Target, a prophage protein from Lactobacillaceae: MKKTKDLDELVFEAGSLVTSIDALDDFVYDYFVNKNIDHSEKLSGLITVIKQYAENHYTDIDDLNTFGGDEQ

Starting nanobody (VHH), numbered sequentially along the chain: QVQLQESGGGLVQAGGSLRLSCAASGNITSFDKMGWYRQAPGKEREFVASILGRTVTKYADSVKGRFTISRDNAKNTVYLQMNSLKPEDTAVYYCAVLGLSGRGSPDDVDYWGQGTQVTVSS

All structures and outcomes described here were predicted by computation, and none was measured.

## Mutant 1

The substitution p.Leu100Trp enlarged a hydrophobic side chain in the binder's CDR3. Leu100 had no assignable partners, since the starting design could not be placed reliably on the target. Predicted binding after the substitution was weaker. The mutant's placement was also uncertain, leaving no contacts to explain the decline.

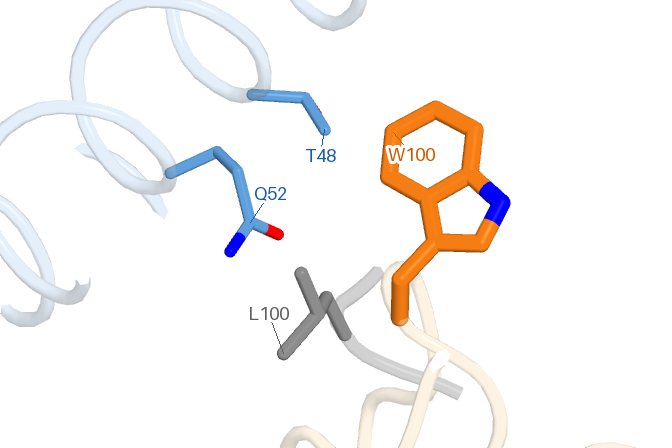
Close-up of p.Leu100Trp near target Thr48 and Gln52, the old binder overlaid on the new pose, with the old side chain gray, the new one orange and target residues blue. Only one of the repeated predictions is pictured each time, with dashes for its possible hydrogen bonds; the text follows the consensus of the predictions, so the two can differ.

## Mutant 2

In p.Arg54Leu+p.Thr55Asp+p.Leu100Phe, the starting design received a more negative CDR2 and an aromatic residue in CDR3, all at positions without known partners. Once these were introduced, the nanobody became a weaker predicted binder. No dependable pose emerged, and the three effects could not be separated.

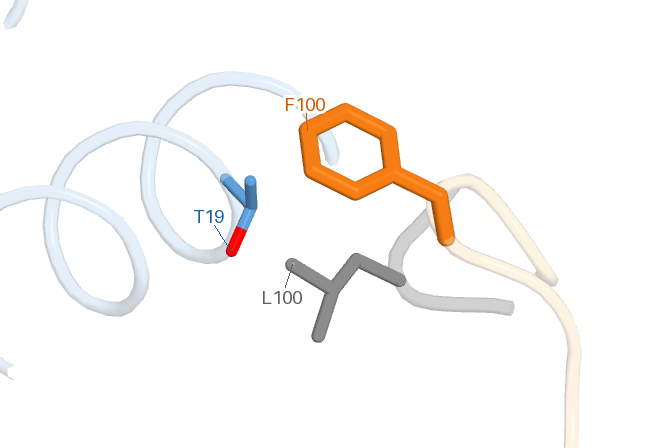
Close-up of p.Leu100Phe near target Thr19, with the old binder overlaid on the new pose.

## Mutant 3

The combination p.Gly53Arg+p.Thr55Arg+p.Gly104Tyr added two positive charges to CDR2 and an aromatic ring to CDR3, again where no contacts could be assigned. In the model, it outperformed the starting design and became the running best.

A credible interface appeared. Binder Arg53 lay against target Thr19 and Asp22, forming salt bridges with Asp22 and Asp26. Binder Arg55 paired with target Glu55 and hydrogen-bonded to Gln52, despite the nearby positive charge of Lys51. Binder Tyr104 rested on target Asp62 and Thr66 and hydrogen-bonded to Asp62. Positive charge probably suited this acidic helical surface, though the gain belonged to the three substitutions together.

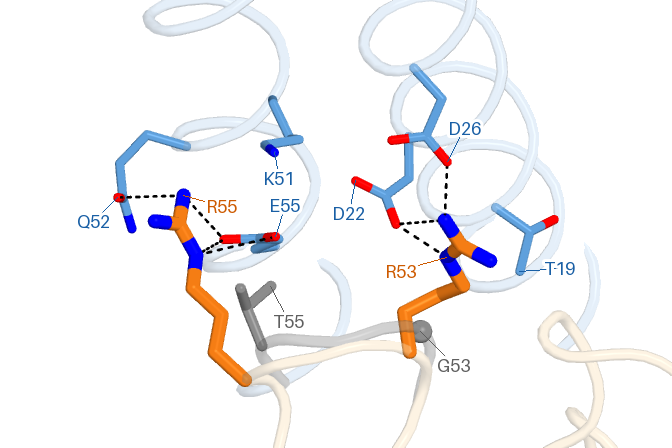
Close-up of p.Gly53Arg and p.Thr55Arg with target Thr19, Asp22, Asp26, Lys51, Gln52 and Glu55.

## Mutant 4

The set p.Arg53Asn+p.Lys58Ser+p.Ser101Lys altered three contacting binder residues. Arg53 had bridged target Asp22 and Asp26, Lys58 in CDR2 had bridged Asp62 and Asp63, and Ser101 in CDR3 had touched Asp8 and Phe12. Predicted binding afterwards was much weaker, and the pose became unreliable. Removing two charged anchors while lengthening a small interface residue was a plausible cause, but no single substitution could be blamed.

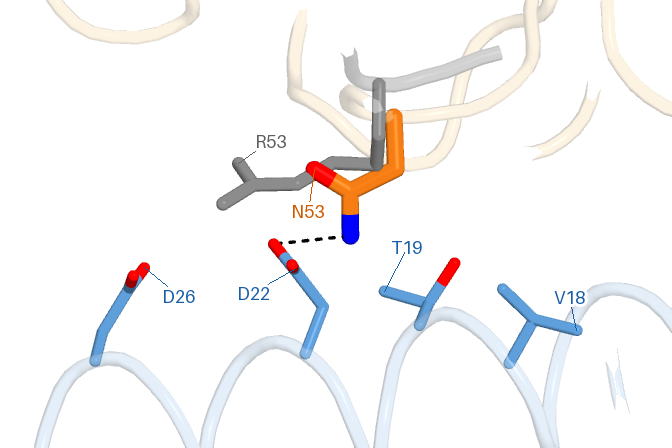
Close-up of p.Arg53Asn with target Val18, Thr19, Asp22 and Asp26.

## Mutant 5

With p.Lys33Gly, the binder's CDR1 gave up a side chain that had hydrogen-bonded to target Tyr58. Once this was introduced, the nanobody became a far weaker predicted binder, with no trustworthy placement. That bond alone hardly explained so large a loss. Removing positive charge near target Asp62, or loosening the backbone with glycine, may have contributed.

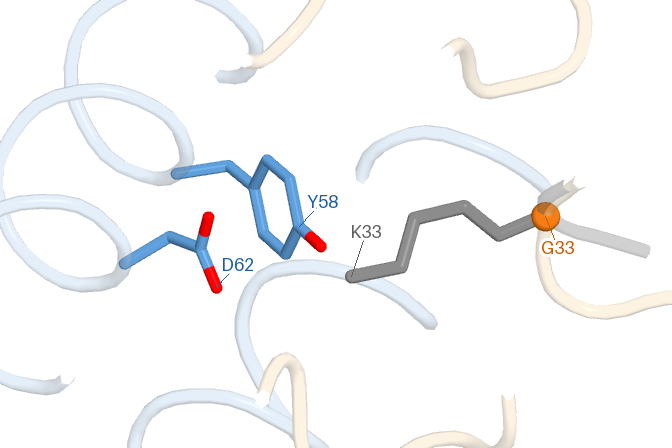
Close-up of p.Lys33Gly with target Tyr58 and Asp62, the mutant overlaid on the earlier pose.

## Mutant 6

The substitution p.Leu52Tyr replaced a CDR2 leucine nestled against target Val18, Thr19 and Tyr58. The mutant was predicted to underperform the running best.

The tyrosine kept Val18 and Tyr58, left Thr19, and reached target Gly15, hydrogen-bonding to its backbone. Binder Lys33, Arg54 and Lys58 gained contacts, but binder Phe31 came away from target Thr19 and Ala23, and Arg53 lost its close fit against Asp22. The larger ring seemed to shift the binder from a position that leucine fitted well.

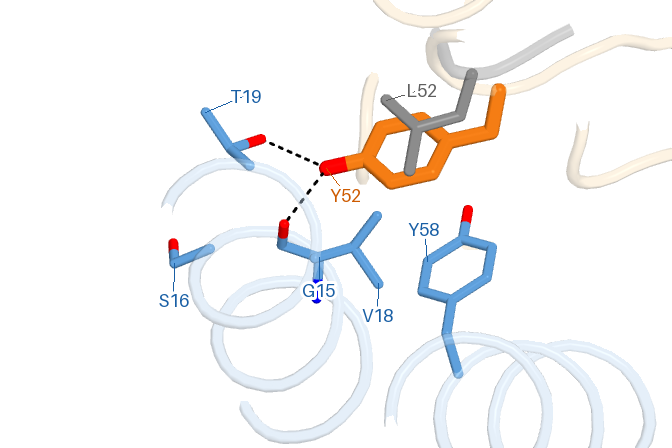
Close-up of p.Leu52Tyr with target Gly15, Ser16, Val18, Thr19 and Tyr58.

## Mutant 7

The reversion p.Tyr104Gly removed the CDR3 ring that had covered target Asp62 and Thr66 and hydrogen-bonded to Asp62. Modelled binding after the reversion was weaker. Glycine only grazed Thr66, and neither a new salt bridge from binder Lys33 to target Asp62 nor a contact from binder Arg103 to target Asn65 compensated. This isolated a contribution from Tyr104, probably through its ring and hydroxyl.

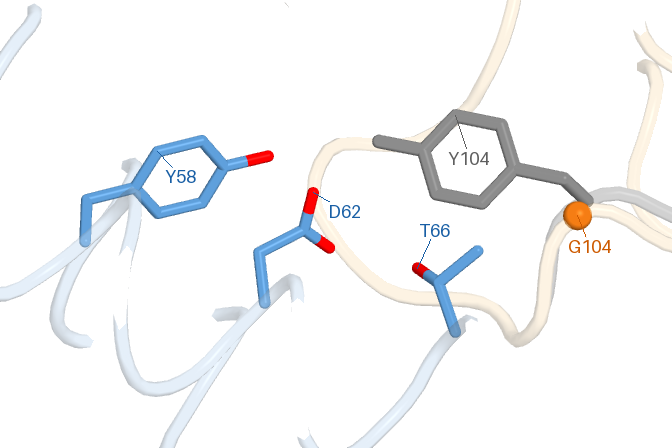
Close-up of p.Tyr104Gly with target Tyr58, Asp62 and Thr66.

## Mutant 8

In p.Arg54Lys, one basic CDR2 residue replaced another. The arginine had formed salt bridges with target Asp22 and Asp26 while lying close to target Lys51. Once lysine was introduced, the nanobody became a tighter predicted binder and the new running best.

Lys54 kept both bridges without the close approach to Lys51, and binder Lys58 gained a hydrogen bond to target Thr66. Preserving attraction while easing repulsion was the likely benefit.

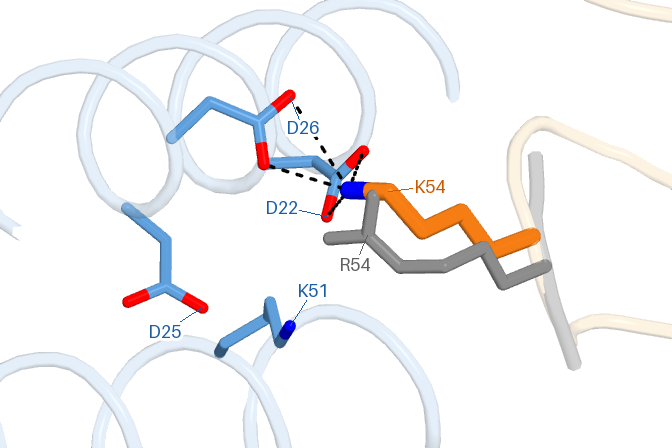
Close-up of p.Arg54Lys with target Asp22, Asp25, Asp26 and Lys51.

## Mutant 9

The substitution p.Arg53His put a shorter, mostly neutral ring in place of the CDR2 arginine that touched target Thr19 and bridged Asp22 and Asp26. In the model, the mutant fell far below the running best.

Histidine contacted only Asp22, with a hydrogen bond in place of the salt bridge. Neighboring binder Lys54 also lost both its bridges, and binder Arg103 lost packing against target Asp8. New contacts from binder Phe31 and Leu100 did not offset this. The severity probably reflected disruption of both CDR2 charges at this acidic patch.

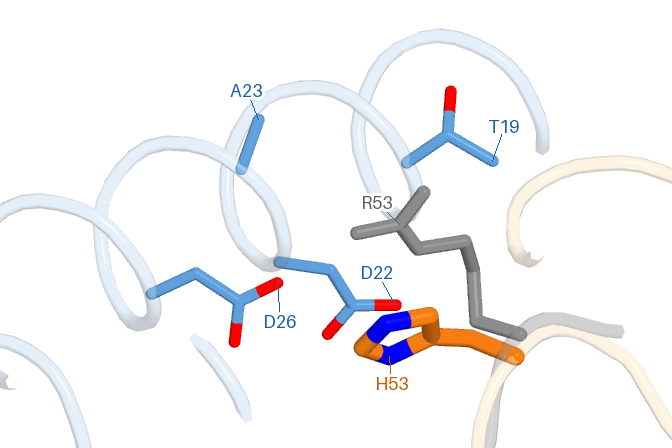
Close-up of p.Arg53His with target Thr19, Asp22, Ala23 and Asp26.

## Mutant 10

With p.Arg53Lys, the same binder position, facing target Thr19, Asp22 and Asp26, kept its positive charge. Predicted binding after the substitution was weaker. Lysine retained the Thr19 contact and the Asp22 bridge but missed Asp26. Arginine's longer reach and broad guanidinium group appeared better able to span both aspartates.

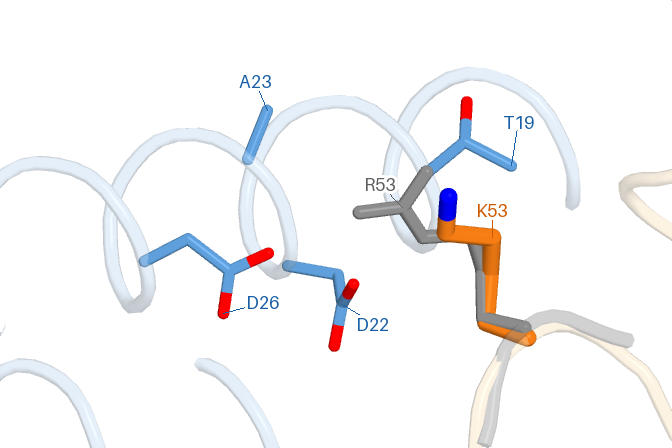
Close-up of p.Arg53Lys with target Thr19, Asp22, Ala23 and Asp26.

## Mutant 11

The substitution p.Lys54Ser shortened and neutralized the other CDR2 residue bridging target Asp22 and Asp26. Once it was introduced, the nanobody became a weaker predicted binder.

Serine merely touched Asp22. Binder Leu52 also slipped from target Val18, and binder Arg53 lost packing against Thr19 and Asp22. The charge at position 54 apparently helped seat the surrounding loop.

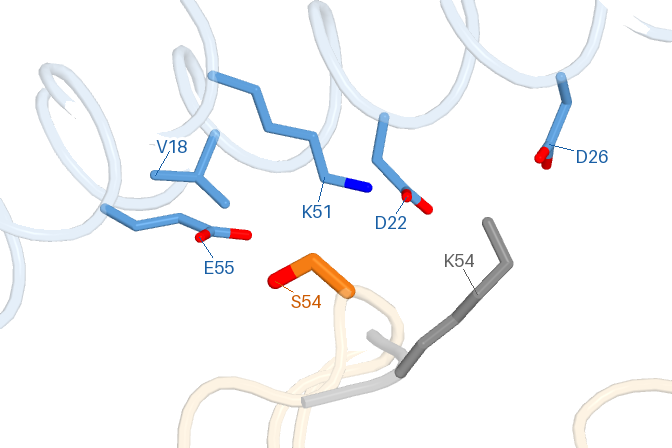
Close-up of p.Lys54Ser with target Val18, Asp22, Asp26, Lys51 and Glu55.

## Mutant 12

In p.Val56Tyr, an aromatic residue replaced the CDR2 valine that sat against target Glu55 and Tyr58. The mutant was predicted to underperform the running best by a wide margin. Its pose was too uncertain to assign contacts, but the ring may have been too large for the space valine occupied.

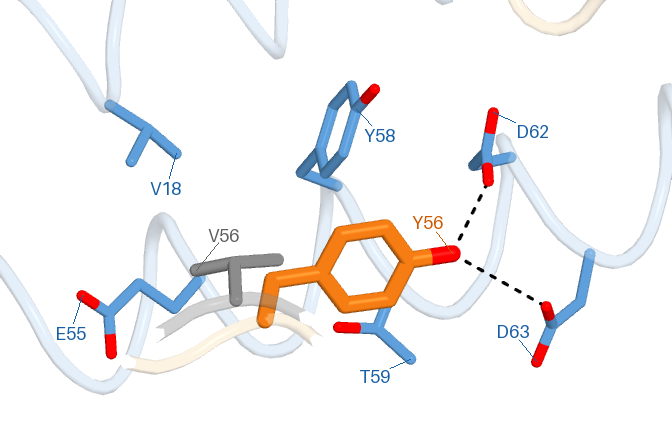
Close-up of p.Val56Tyr with target Val18, Glu55, Tyr58, Thr59, Asp62 and Asp63.

## Mutant 13

The substitution p.Leu52Gln placed a polar amide where the binder's leucine touched target Val18 and Tyr58. Computed binding afterwards was much weaker, and the binder could no longer be positioned reliably. Burying an amide against these hydrophobic surfaces was probably costly. Together with the tyrosine result, this suggested that position 52 needed both nonpolar character and moderate size.

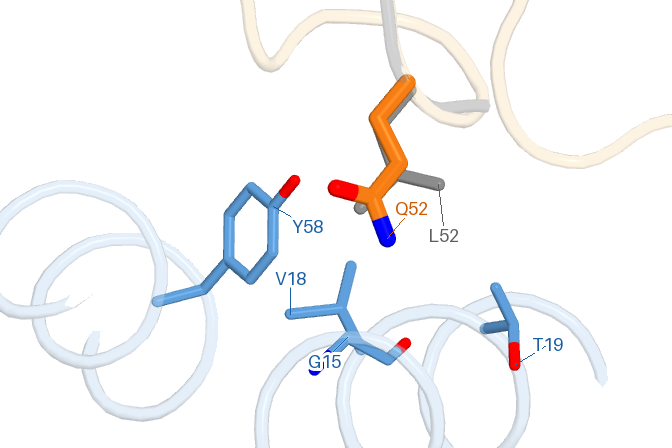
Close-up of p.Leu52Gln with target Gly15, Val18, Thr19 and Tyr58, the mutant overlaid on the earlier pose.

## Mutant 14

The combination p.Arg53Gly+p.Leu100Met+p.Tyr104Gly changed binder residues in CDR2 and CDR3. Arg53 had engaged target Thr19, Asp22 and Asp26, Leu100 had rested on Phe12 and Gly15, and Tyr104 had hydrogen-bonded to Asp62. Once all three were introduced, the nanobody became a weaker predicted binder.

Methionine kept leucine's partners, while Gly53 only brushed the target and Gly104 made no lasting contact. Binder Lys54 traded its salt bridge with target Asp22 for packing and a backbone hydrogen bond. The glycines were the likelier cause, although methionine's effect was not isolated. The decline was smaller than with histidine at position 53, perhaps because Lys54 still bridged Asp26.

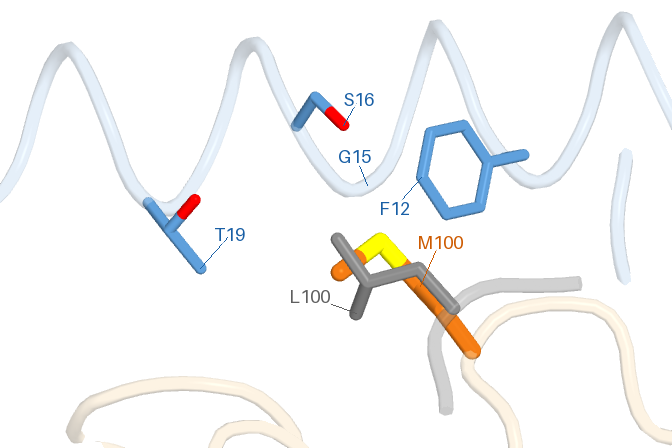
Close-up of p.Leu100Met with target Phe12, Gly15, Ser16 and Thr19.

## Mutant 15

The substitution p.Val109Ala trimmed a CDR3 residue that had no persistent contact with the target. In the model, the mutant outperformed the running best and replaced it.

Alanine also stayed clear of the target, but contacts changed elsewhere in the loop. The backbone of binder Leu100 hydrogen-bonded to target Tyr58, and binder Ser101 touched Val11 and hydrogen-bonded to the Asp8 backbone. Binder Arg103 lost packing against Asp8. The benefit was presumably indirect, through the way CDR3 settled.

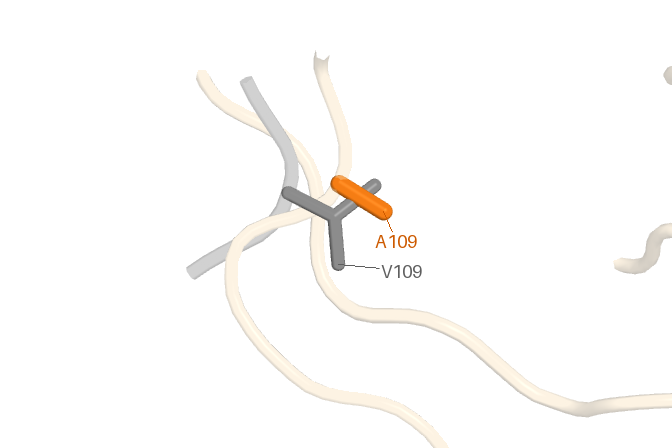
Close-up of p.Val109Ala, with no target residue near enough to be drawn.

## Mutant 16

With p.Arg103Tyr, an aromatic residue replaced the CDR3 arginine that formed a salt bridge with target Asp8 and both touched and hydrogen-bonded to Asn65. Predicted binding after the substitution was stronger, and it was carried forward.

Tyrosine gave up those polar bonds and lay against Asp8 and Asn65. Binder Ser101 moved its hydrogen bond from the Asp8 backbone to the side chain. Binder Asp32 and Leu100 gained contacts with target Thr19 and Ser16, respectively, while binder Phe31 left Ala23 and Leu52 left Thr19. The ring may have fitted better than the flexible arginine, while freeing Asp8 for Ser101.

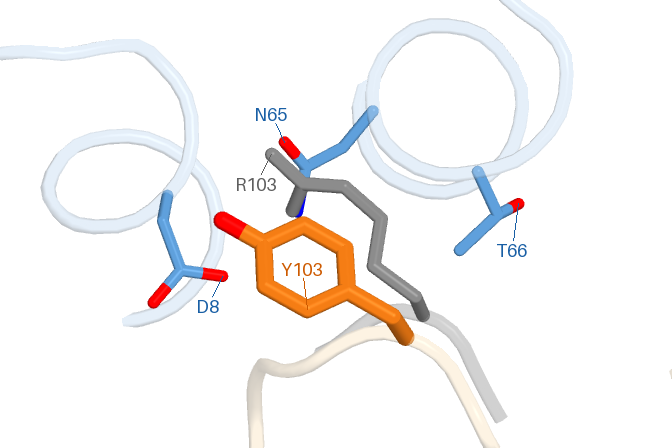
Close-up of p.Arg103Tyr with target Asp8, Asn65 and Thr66.

## The final design and what the target favors

The best design overall was mutant 16: QVQLQESGGGLVQAGGSLRLSCAASGNITSFDKMGWYRQAPGKEREFVASILRKRVTKYADSVKGRFTISRDNAKNTVYLQMNSLKPEDTAVYYCAVLGLSGYYSPDDADYWGQGTQVTVSS

It carried p.Gly53Arg+p.Arg54Lys+p.Thr55Arg+p.Arg103Tyr+p.Gly104Tyr+p.Val109Ala, had a confidently modelled interface, and was predicted to bind far better than the start.

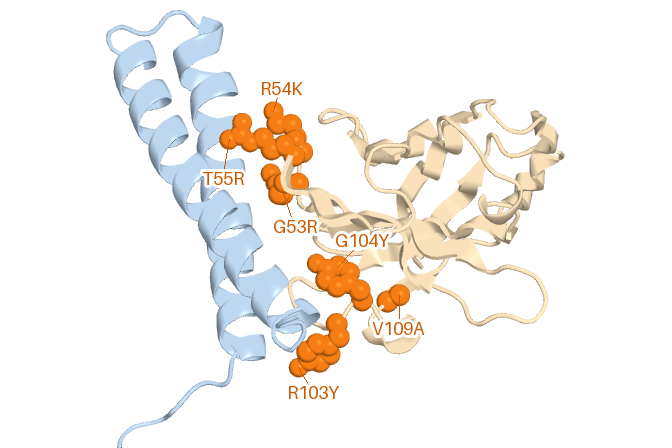
The final complex, with the target pale blue, the binder pale orange and side chains differing from the start as orange spheres.

The predictions favored a positively charged CDR2 facing the target's acidic residues. Binder Arg53 spanned target Asp22 and Asp26 better than lysine or histidine. Lysine was preferred at binder position 54, although its salt bridges were not among the final contacts. Binder Arg55 paired with target Glu55, and binder Lys58 with Asp62 and Asp63, but neither was tested alone.

Around target Tyr58, the predictions favored binder Lys33 as a hydrogen-bond partner and the modestly sized hydrophobes Leu52 and Val56. In CDR3, binder Leu100 and Ser101 covered the target helix from Asp8 to Ser16. Tyrosine was favored at binder position 103, against target Asp8 and Asn65, and at 104, against Asp62 and Thr66, with alanine at 109 away from the interface.

On these predictions, the changes to avoid were removing the binder's positive charge at 33, 53 or 54, placing a bulky ring at 52 or 56, making 52 polar, and stripping the side chain from 104.